The starting design is a nanobody (VHH) of 120 residues with no reliably predicted placement on its target, a thioredoxin-like fold domain-containing protein from Sharpea. All structures and effects on binding described here are computed, not measured.

Target sequence: MKKITWFYMNGCPYCRNGEKAFDEILKEHPEYKAIPISKVDERKEVAFANAHDYYYVPTLYLDEEKAYECSPQDHFDDIKQHFEEVLKKAFE

Starting design: QVQLVESGGGVVQPGRSLRLSCAASGFISSIYSMGWYRQAPGKQRELVASIRAYRVSTNYADSVKGRFTISRDNSKNTMYLQMNSLKPEDTAVYYCATEAFGEDSLELYWGQGTQVTVSS

Modelled complex:
């Protein structure tokens, strides 16, 4: 399984949607609980976050490669679809 | 709530430089990014450069990469756009903008604009 690194910030509505989407996906796919996930608060882990080339949050990495970066136009269903694609790839 | 005041525009010859400043005041605790947009006559307003609050991440339009540099002084709540190697195509009204979180999305707040004219 590949490792997911999940960048977020508190107060971000897109990040709240990512958390809700993740909870829904885990209920639908309990096997995804086995995926190693590191959640990173970009305001706490500043140096680590700044070593990664992303602009928007939430952003998901599969190992060392950016797999999804949220767009300001992404709604809940968009975010959930992308989260599910990344989790599926990590589990494969 | 947020007030944005631009300065530094003017008329310059091609190849010269200008530095735009944007001072922000008011409530800014939810600010996500600050940036510069421009609108040339007969064209739509376009993003020129933006910078995330409290991060090093920047975003540039392809047409200005390598010539323009956005920077921020958090102690003064001031953002700068250094514009080098100016071309006539850069002629536009330049607007300071800030993105802040609304209830479900990012929202833009605009300054009044400052004119930049690049001509002989």
């Amino acid at each position: 399984m590949k490792k997911i690194t999940w960048f977020y910030m508190n107060g971000c509505p897109y990040c709240r949607n990512g958390e809700k989407a993740f909870d829904e996906i885990l209920k639908e796919h309990p096997e995804y609980k086995a995926i190693p996930i590191s959640k990173v608060d970009e305001r706490k882990e500043v140096a680590f976050a700044n070593a990664h080339d992303y602009y928007y949050v939430p952003t998901l990495y599969l190992d060392e490669e950016k797999a999804y970066e949220c767009s300001p136009q992404d709604h809940f269903d968009d975010i959930k679809q992308h989260f599910e694609e990344v989790l599926k790839k990590a589990f494969e | 709530q947020v007030q944005l005041v631009e300065s530094g525009g003017g008329v310059v010859q091609p190849g010269r430089s200008l530095r735009l400043s944007c001072a922000a005041s008011g409530f800014i605790s939810s600010i996500y990014s600050m940036g510069w947009y421009r609108q040339a006559p007969g064209k739509q307003r376009e993003l020129v450069a933006s910078i995330r609050a409290y991060r090093v991440s920047t975003n540039y339009a392809d047409s200005v990469k390598g010539r323009f540099t956005i920077s921020r002084d958090n102690s003064k709540n001031t953002m700068y756009l250094q514009m080098n190697s100016l071309k006539p195509e850069d002629t536009a009204v330049y607007y300071c903008a800030t993105e802040a979180f609304g209830e479900d999305s990012l929202e833009l707040y605009w300054g009044q604009g400052t004119q930049v004219t690049v001509s002989s």

Numbering is sequential along each chain, not by an antibody scheme. Target residues are always identified as such, and all others are the binder's. Each trial modifies the running best, initially the starting design.

## Trial 1

Phe101 to Tyr is predicted to be about equivalent to the running best. It adds a hydroxyl to a CDR3 ring, but neither version has a dependable pose from which to read contacts.

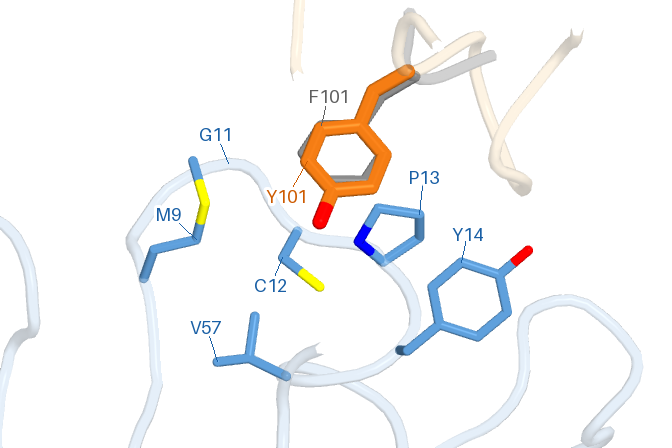
Phe101 to Tyr with target Met9, Pro13 and Tyr14, showing the old side chain in gray, the new in orange and target residues in blue. Each close-up shows one of several predicted models, with close polar atoms joined by dashes; the text counts only contacts that most of the models share.

## Trial 2

Ser50 to Phe, Thr58 to Asn and Asp104 to Gly make no appreciable difference to modelled complex formation. With a ring added in CDR2 and a charge removed from CDR3, placement stays uncertain.

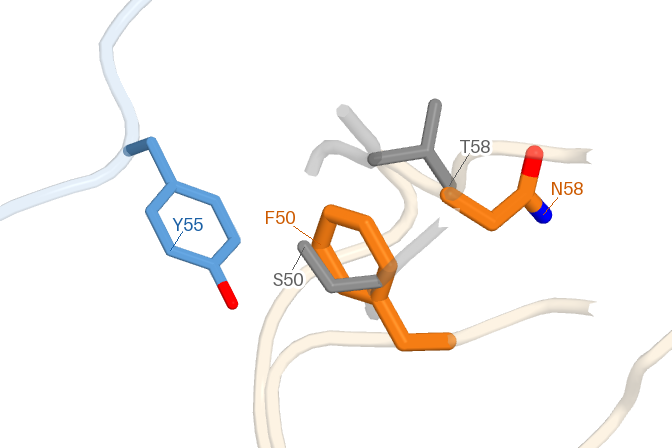
Ser50 to Phe and Thr58 to Asn, with target Tyr55.

## Trial 3

Changing Arg52 to Tyr is expected to leave binding about equal. Trading this CDR2 charge for an aromatic ring does not settle the pose.

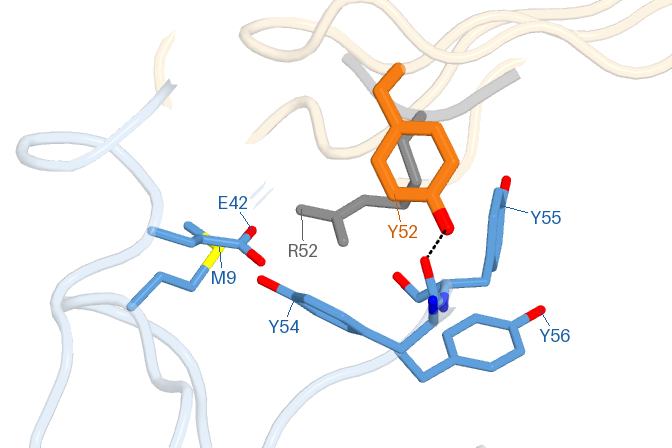
Arg52 to Tyr, with target Glu42, Tyr55 and Tyr56.

## Trial 4

Against the running best, Ser50 to Asp, Arg55 to Lys and Phe101 to Glu are predicted to leave binding essentially unchanged. The loops become more acidic, still without a defined interface.

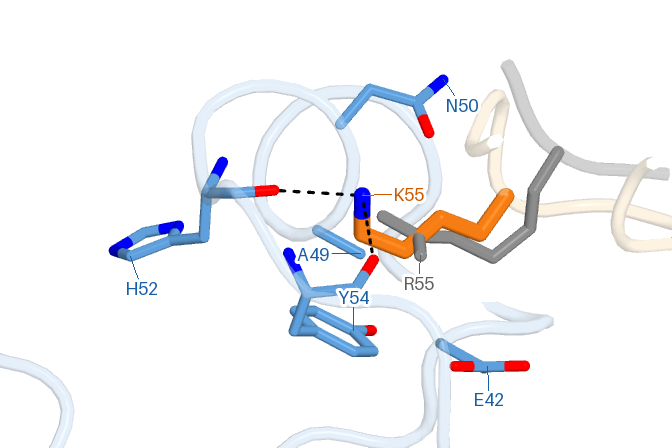
Arg55 to Lys, with target Glu42, Asn50 and Tyr54.

## Trial 5

With Tyr32 to Met, Arg55 to Tyr and Gly102 to Met, computed affinity is roughly preserved. All three CDRs change, yet no trustworthy contacts emerge.

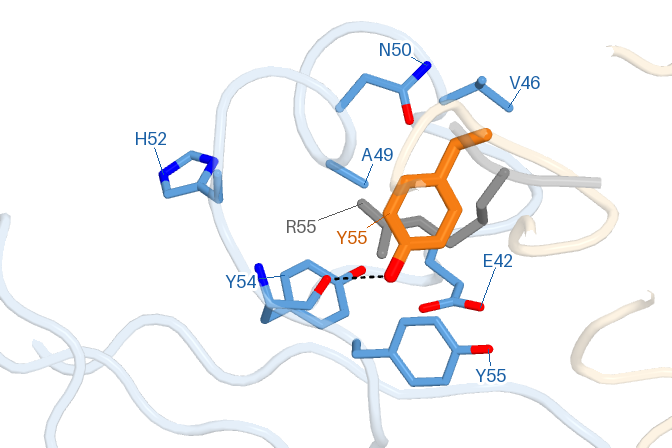
Arg55 to Tyr, with target Glu42, Val46 and Asn50.

## Trial 6

Arg55 to Phe is predicted to be on a par with the running best. A hydrophobic ring here is not enough to locate the binder.

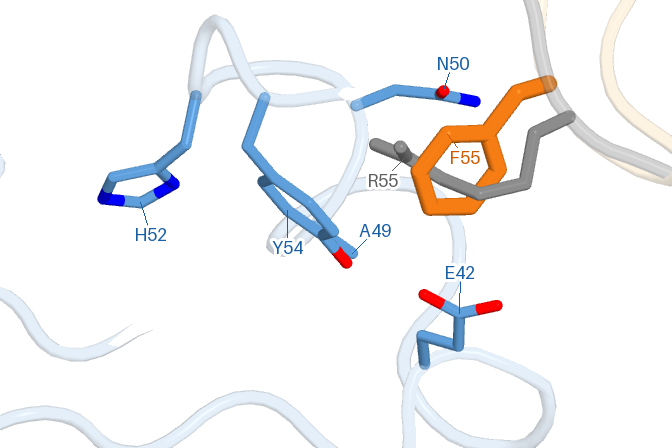
Arg55 to Phe, with target Glu42, Ala49 and Tyr54.

## Trial 7

Val56 to Ser has little consequence for modelled complex formation. A small polar side chain at this CDR2 position leaves the pose unresolved.

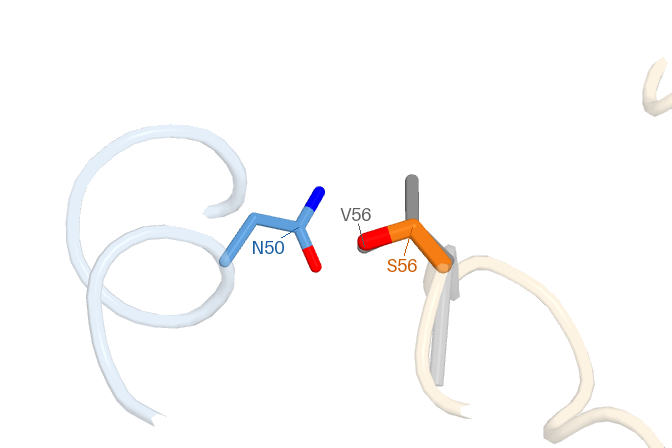
Val56 to Ser, with target Asn50.

## Trial 8

Changing Arg55 to Phe, Phe101 to Val and Leu106 to Trp is expected to weaken binding. No reliable contacts explain this, but Phe55 alone is neutral, so suspicion falls on the CDR3 pair. The starting design remains the running best.

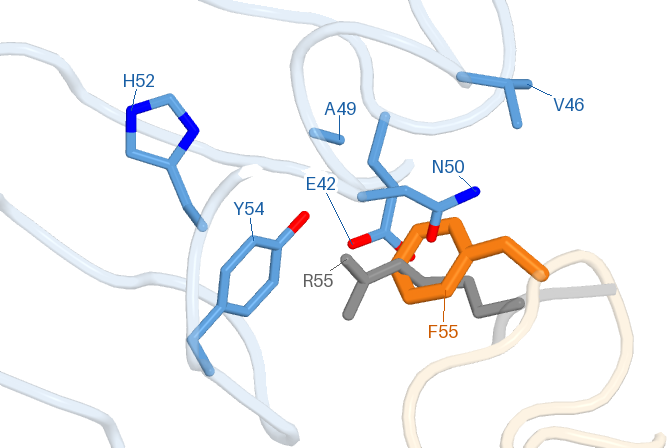
Arg55 to Phe, with target Val46, Ala49 and Asn50.

## Trial 9

Against the running best, Tyr32 to Phe, Ser50 to Phe and Val56 to Arg are predicted to make a better binder. A defined pose appears. In CDR1, Phe32 rests against target Met9, Tyr55 and Tyr56, a patch suited to a nonpolar ring. Phe50 grazes target Tyr55, while Arg56 lies against target Asn50 and hydrogen-bonds to it through its own backbone. No mutation can be credited alone, and all three carry forward.

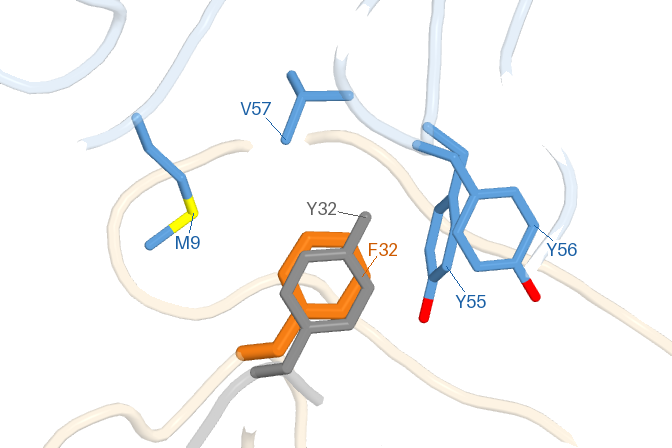
Tyr32 to Phe, with target Met9, Tyr55 and Tyr56.

## Trial 10

With Phe32 to Trp, Arg56 to His and Asp104 to Gly, predicted affinity falls sharply. The pose that held Phe32 on the target's tyrosines and Arg56 on target Asn50 becomes uncertain. The indole may be too large, or glycine may loosen CDR3, but the effects cannot be separated.

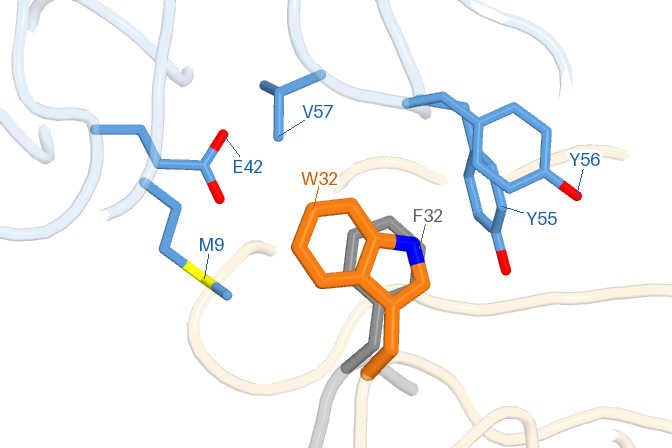
Phe32 to Trp, with target Met9, Tyr55 and Tyr56.

## Trial 11

Ser33 to Asn, Ser57 to Gly and Asp104 to Pro are computed to be far worse than the running best. Beforehand, Ser33 hydrogen-bonds to target Tyr55, Ser57 bonds to the backbone of target Tyr54, and Asp104 brushes target Pro13 and Tyr14. Afterwards there is no dependable pose, perhaps because those bonds are disrupted or proline distorts CDR3.

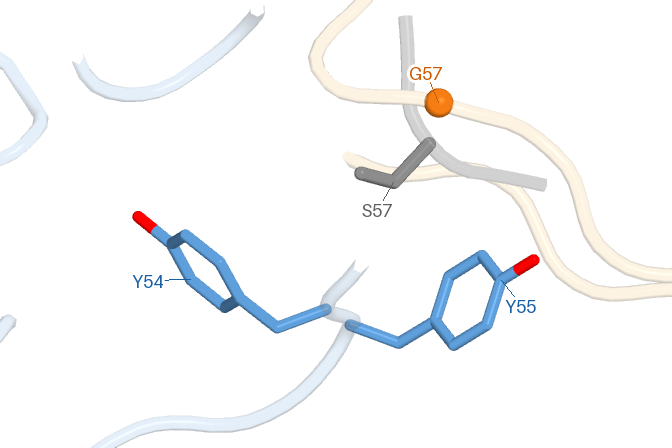
Ser57 to Gly, with target Tyr54 and Tyr55.

## Trial 12

Arg55 to Leu brings a large gain in modelled complex formation and carries forward. Arginine contacts target Glu42, Ala49 and Tyr54, hydrogen-bonding to target Asn50 and the target backbone at Ala49, His52 and Tyr54. Leucine gives up those bonds but keeps the packing and extends it to target Val46 and Asn50. Elsewhere, Phe101 gains target Gly11 and Phe32 loses target Met9. A compact hydrophobe plausibly fits here without the cost of stripping water from a charge.

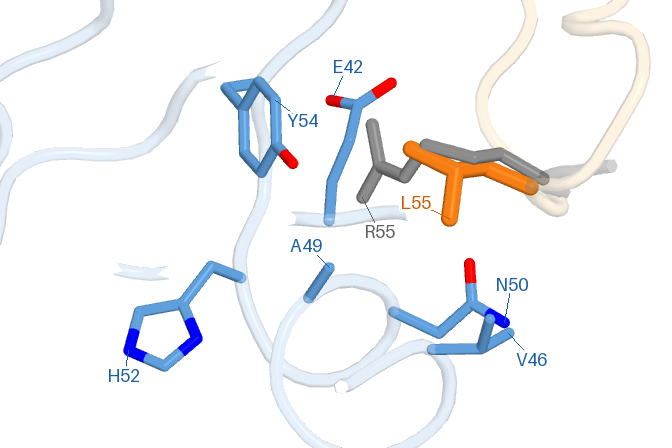
Arg55 to Leu, with target Glu42, Val46, Ala49, Asn50 and Tyr54.

## Trial 13

Changing Phe32 to Asn is expected to give a much weaker binder. The small amide only skims target Met9, Tyr55 and Tyr56, whereas the ring sat firmly on both tyrosines. Leu55 also loses target Val46. This lone mutation suggests that the ring's packing matters greatly.

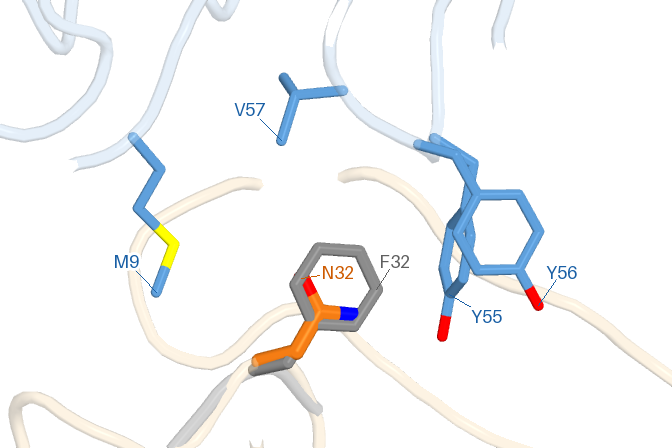
Phe32 to Asn, with target Met9, Tyr55 and Tyr56.

## Trial 14

Against the running best, Phe50 to Ser, Arg56 to Ser and Glu103 to Asp leave predicted binding about unchanged and are not kept. Ser50 and Ser56 add hydrogen bonds to target Tyr55 and Asn50 respectively, and Asp103 retains the backbone bond to target Arg16. Leu106 gains target Pro72, but Ser33 loses its bond to target Tyr55, so the changes may offset one another.

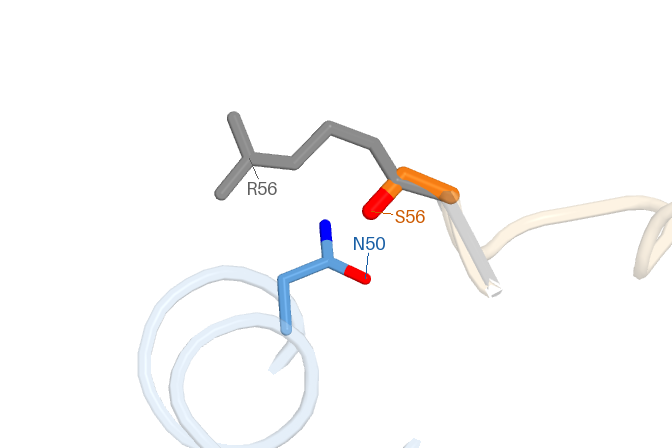
Arg56 to Ser, with target Asn50.

## Trial 15

With Phe32 to Asn, Arg56 to Thr and Leu108 to Glu, computed affinity drops steeply. Asn32 again meets the target's tyrosines only lightly, Thr56 adds a bond to target Asn50, and position 108 has no lasting contact either way. Despite new contacts elsewhere, Leu55 and Ser57 lose hold of target Tyr54. Given trial 13, the missing ring is the likeliest cause.

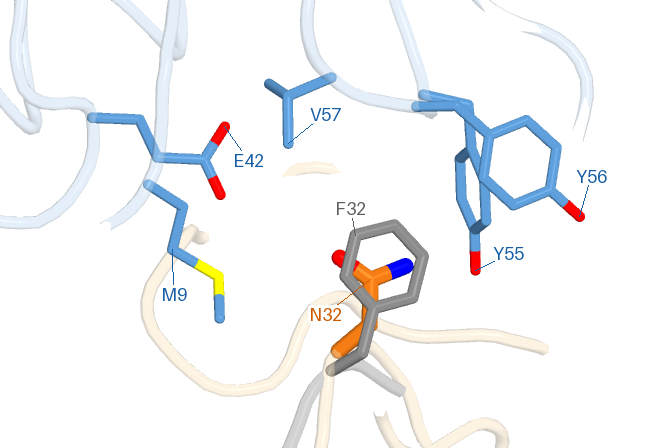
Phe32 to Asn, with target Met9, Glu42, Tyr55 and Tyr56.

## Trial 16

Phe50 to Ser, Arg56 to Thr and Leu106 to Val are predicted to improve on the running best, and all carry forward. Ser50 replaces a glancing contact with a hydrogen bond to target Tyr55. Thr56 keeps arginine's packing and backbone bond to target Asn50 and adds a side-chain bond. Val106 loses leucine's backbone bond to target Tyr14 and only brushes that region. Asn59 gains a bond to target Tyr56, Ser33 loses its bond to target Tyr55, and Leu55 leaves target Val46 and Ala49.

Threonine's methyl may preserve packing that serine lacks in trial 14, but those variants also differ at positions 103 and 106.

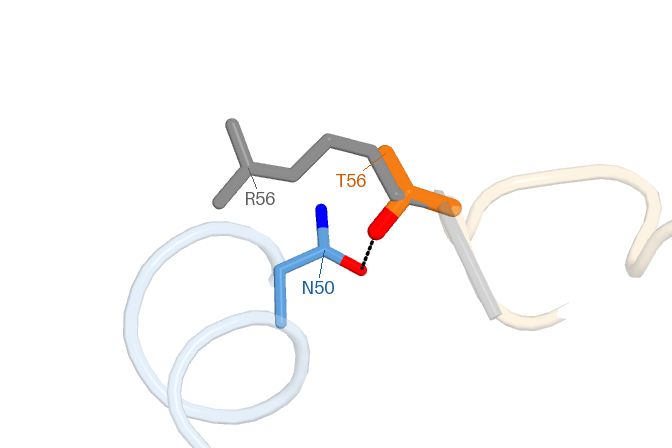
Arg56 to Thr, with target Asn50.

## Trial 17

Leu55 to Trp causes a large loss in modelled complex formation. Leucine nestles against target Glu42, Asn50 and Tyr54, whereas the tryptophan variant cannot be placed reliably. The site probably lacks room for a rigid indole.

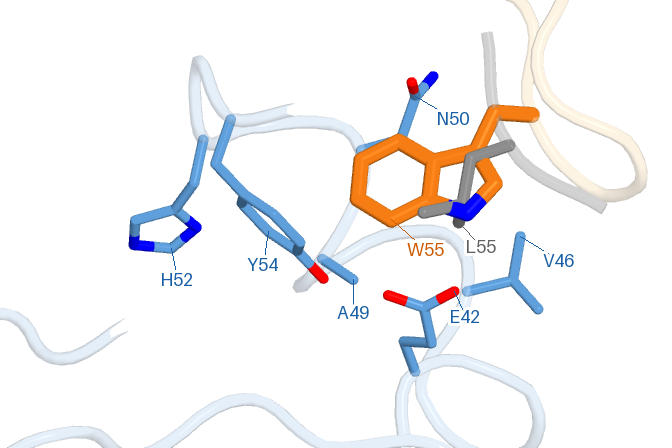
Leu55 to Trp, with target Glu42, Asn50 and Tyr54.

## Trial 18

Changing Ser50 to Tyr, Tyr54 to Trp and Thr58 to Leu is expected to weaken binding greatly. Tyr50 exchanges a hydrogen bond to target Tyr55 for packing, Trp54 keeps the contact with target Arg43, and Leu58 loses a faint touch on target Tyr55. Ser33 and Glu99 gain contacts with that tyrosine, but Ser57 and Asn59 stop packing against it, and Ser57 loses its bond to target Tyr54. The added bulk may displace this stretch of CDR2.

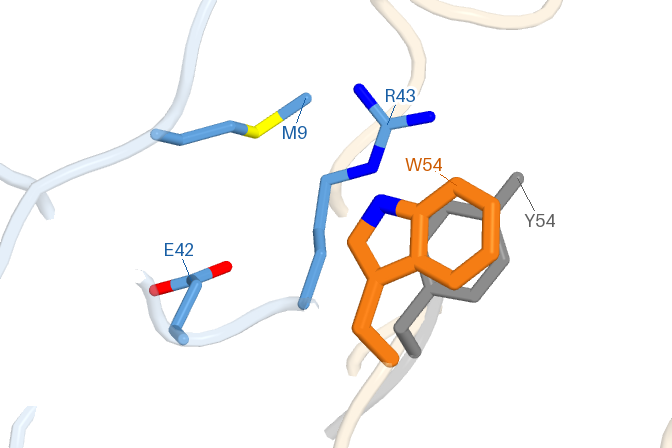
Binder Tyr54 to Trp, with target Met9, Glu42 and Arg43.

## The overall best

The trial 16 design ranks highest, with predicted binding far better than the start and a confidently modelled interface. Its net mutations are Tyr32 to Phe, Arg55 to Leu, Val56 to Thr and Leu106 to Val.

Final design: QVQLVESGGGVVQPGRSLRLSCAASGFISSIFSMGWYRQAPGKQRELVASIRAYLTSTNYADSVKGRFTISRDNSKNTMYLQMNSLKPEDTAVYYCATEAFGEDSVELYWGQGTQVTVSS

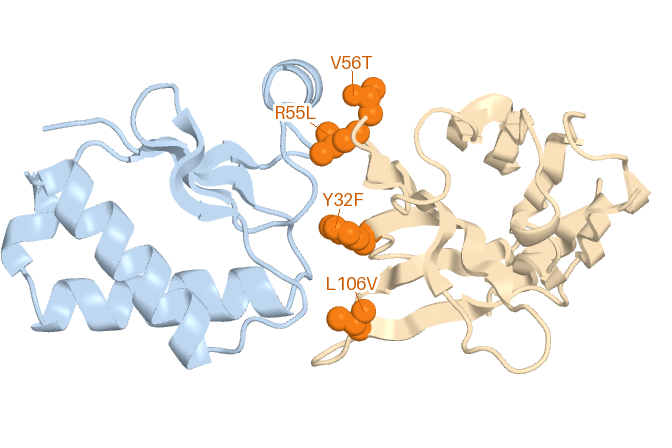
The final complex, with the target pale blue, the binder pale orange and side chains that differ from the start as orange spheres.

## What the target wants

The predictions favor a phenyl ring at position 32 against target Tyr55 and Tyr56, and a medium aliphatic side chain, leucine, at 55 against target Glu42, Asn50 and Tyr54. Single mutations support both. Small hydroxyl side chains, Ser50 facing target Tyr55 and Thr56 facing target Asn50, are supported only in combination.

Other modelled contacts look worth preserving, although their individual contributions are unknown. In CDR2, Arg52 forms a salt bridge with target Glu42, binder Tyr54 leans on target Arg43, and polar Ser57 and Asn59 engage the target loop from Tyr54 to Tyr56. In CDR3, Phe101 covers target Met9 and Gly11 through Pro13, while the Glu103 backbone and the Asp104 carboxylate hold target Arg16.

The predictions disfavor asparagine at 32 and arginine or tryptophan at 55. Less certainly, since the mutations come in groups, they argue against tryptophan at 32, glycine at 57, glycine or proline at 104, and enlarging positions 50, 54 and 58 together.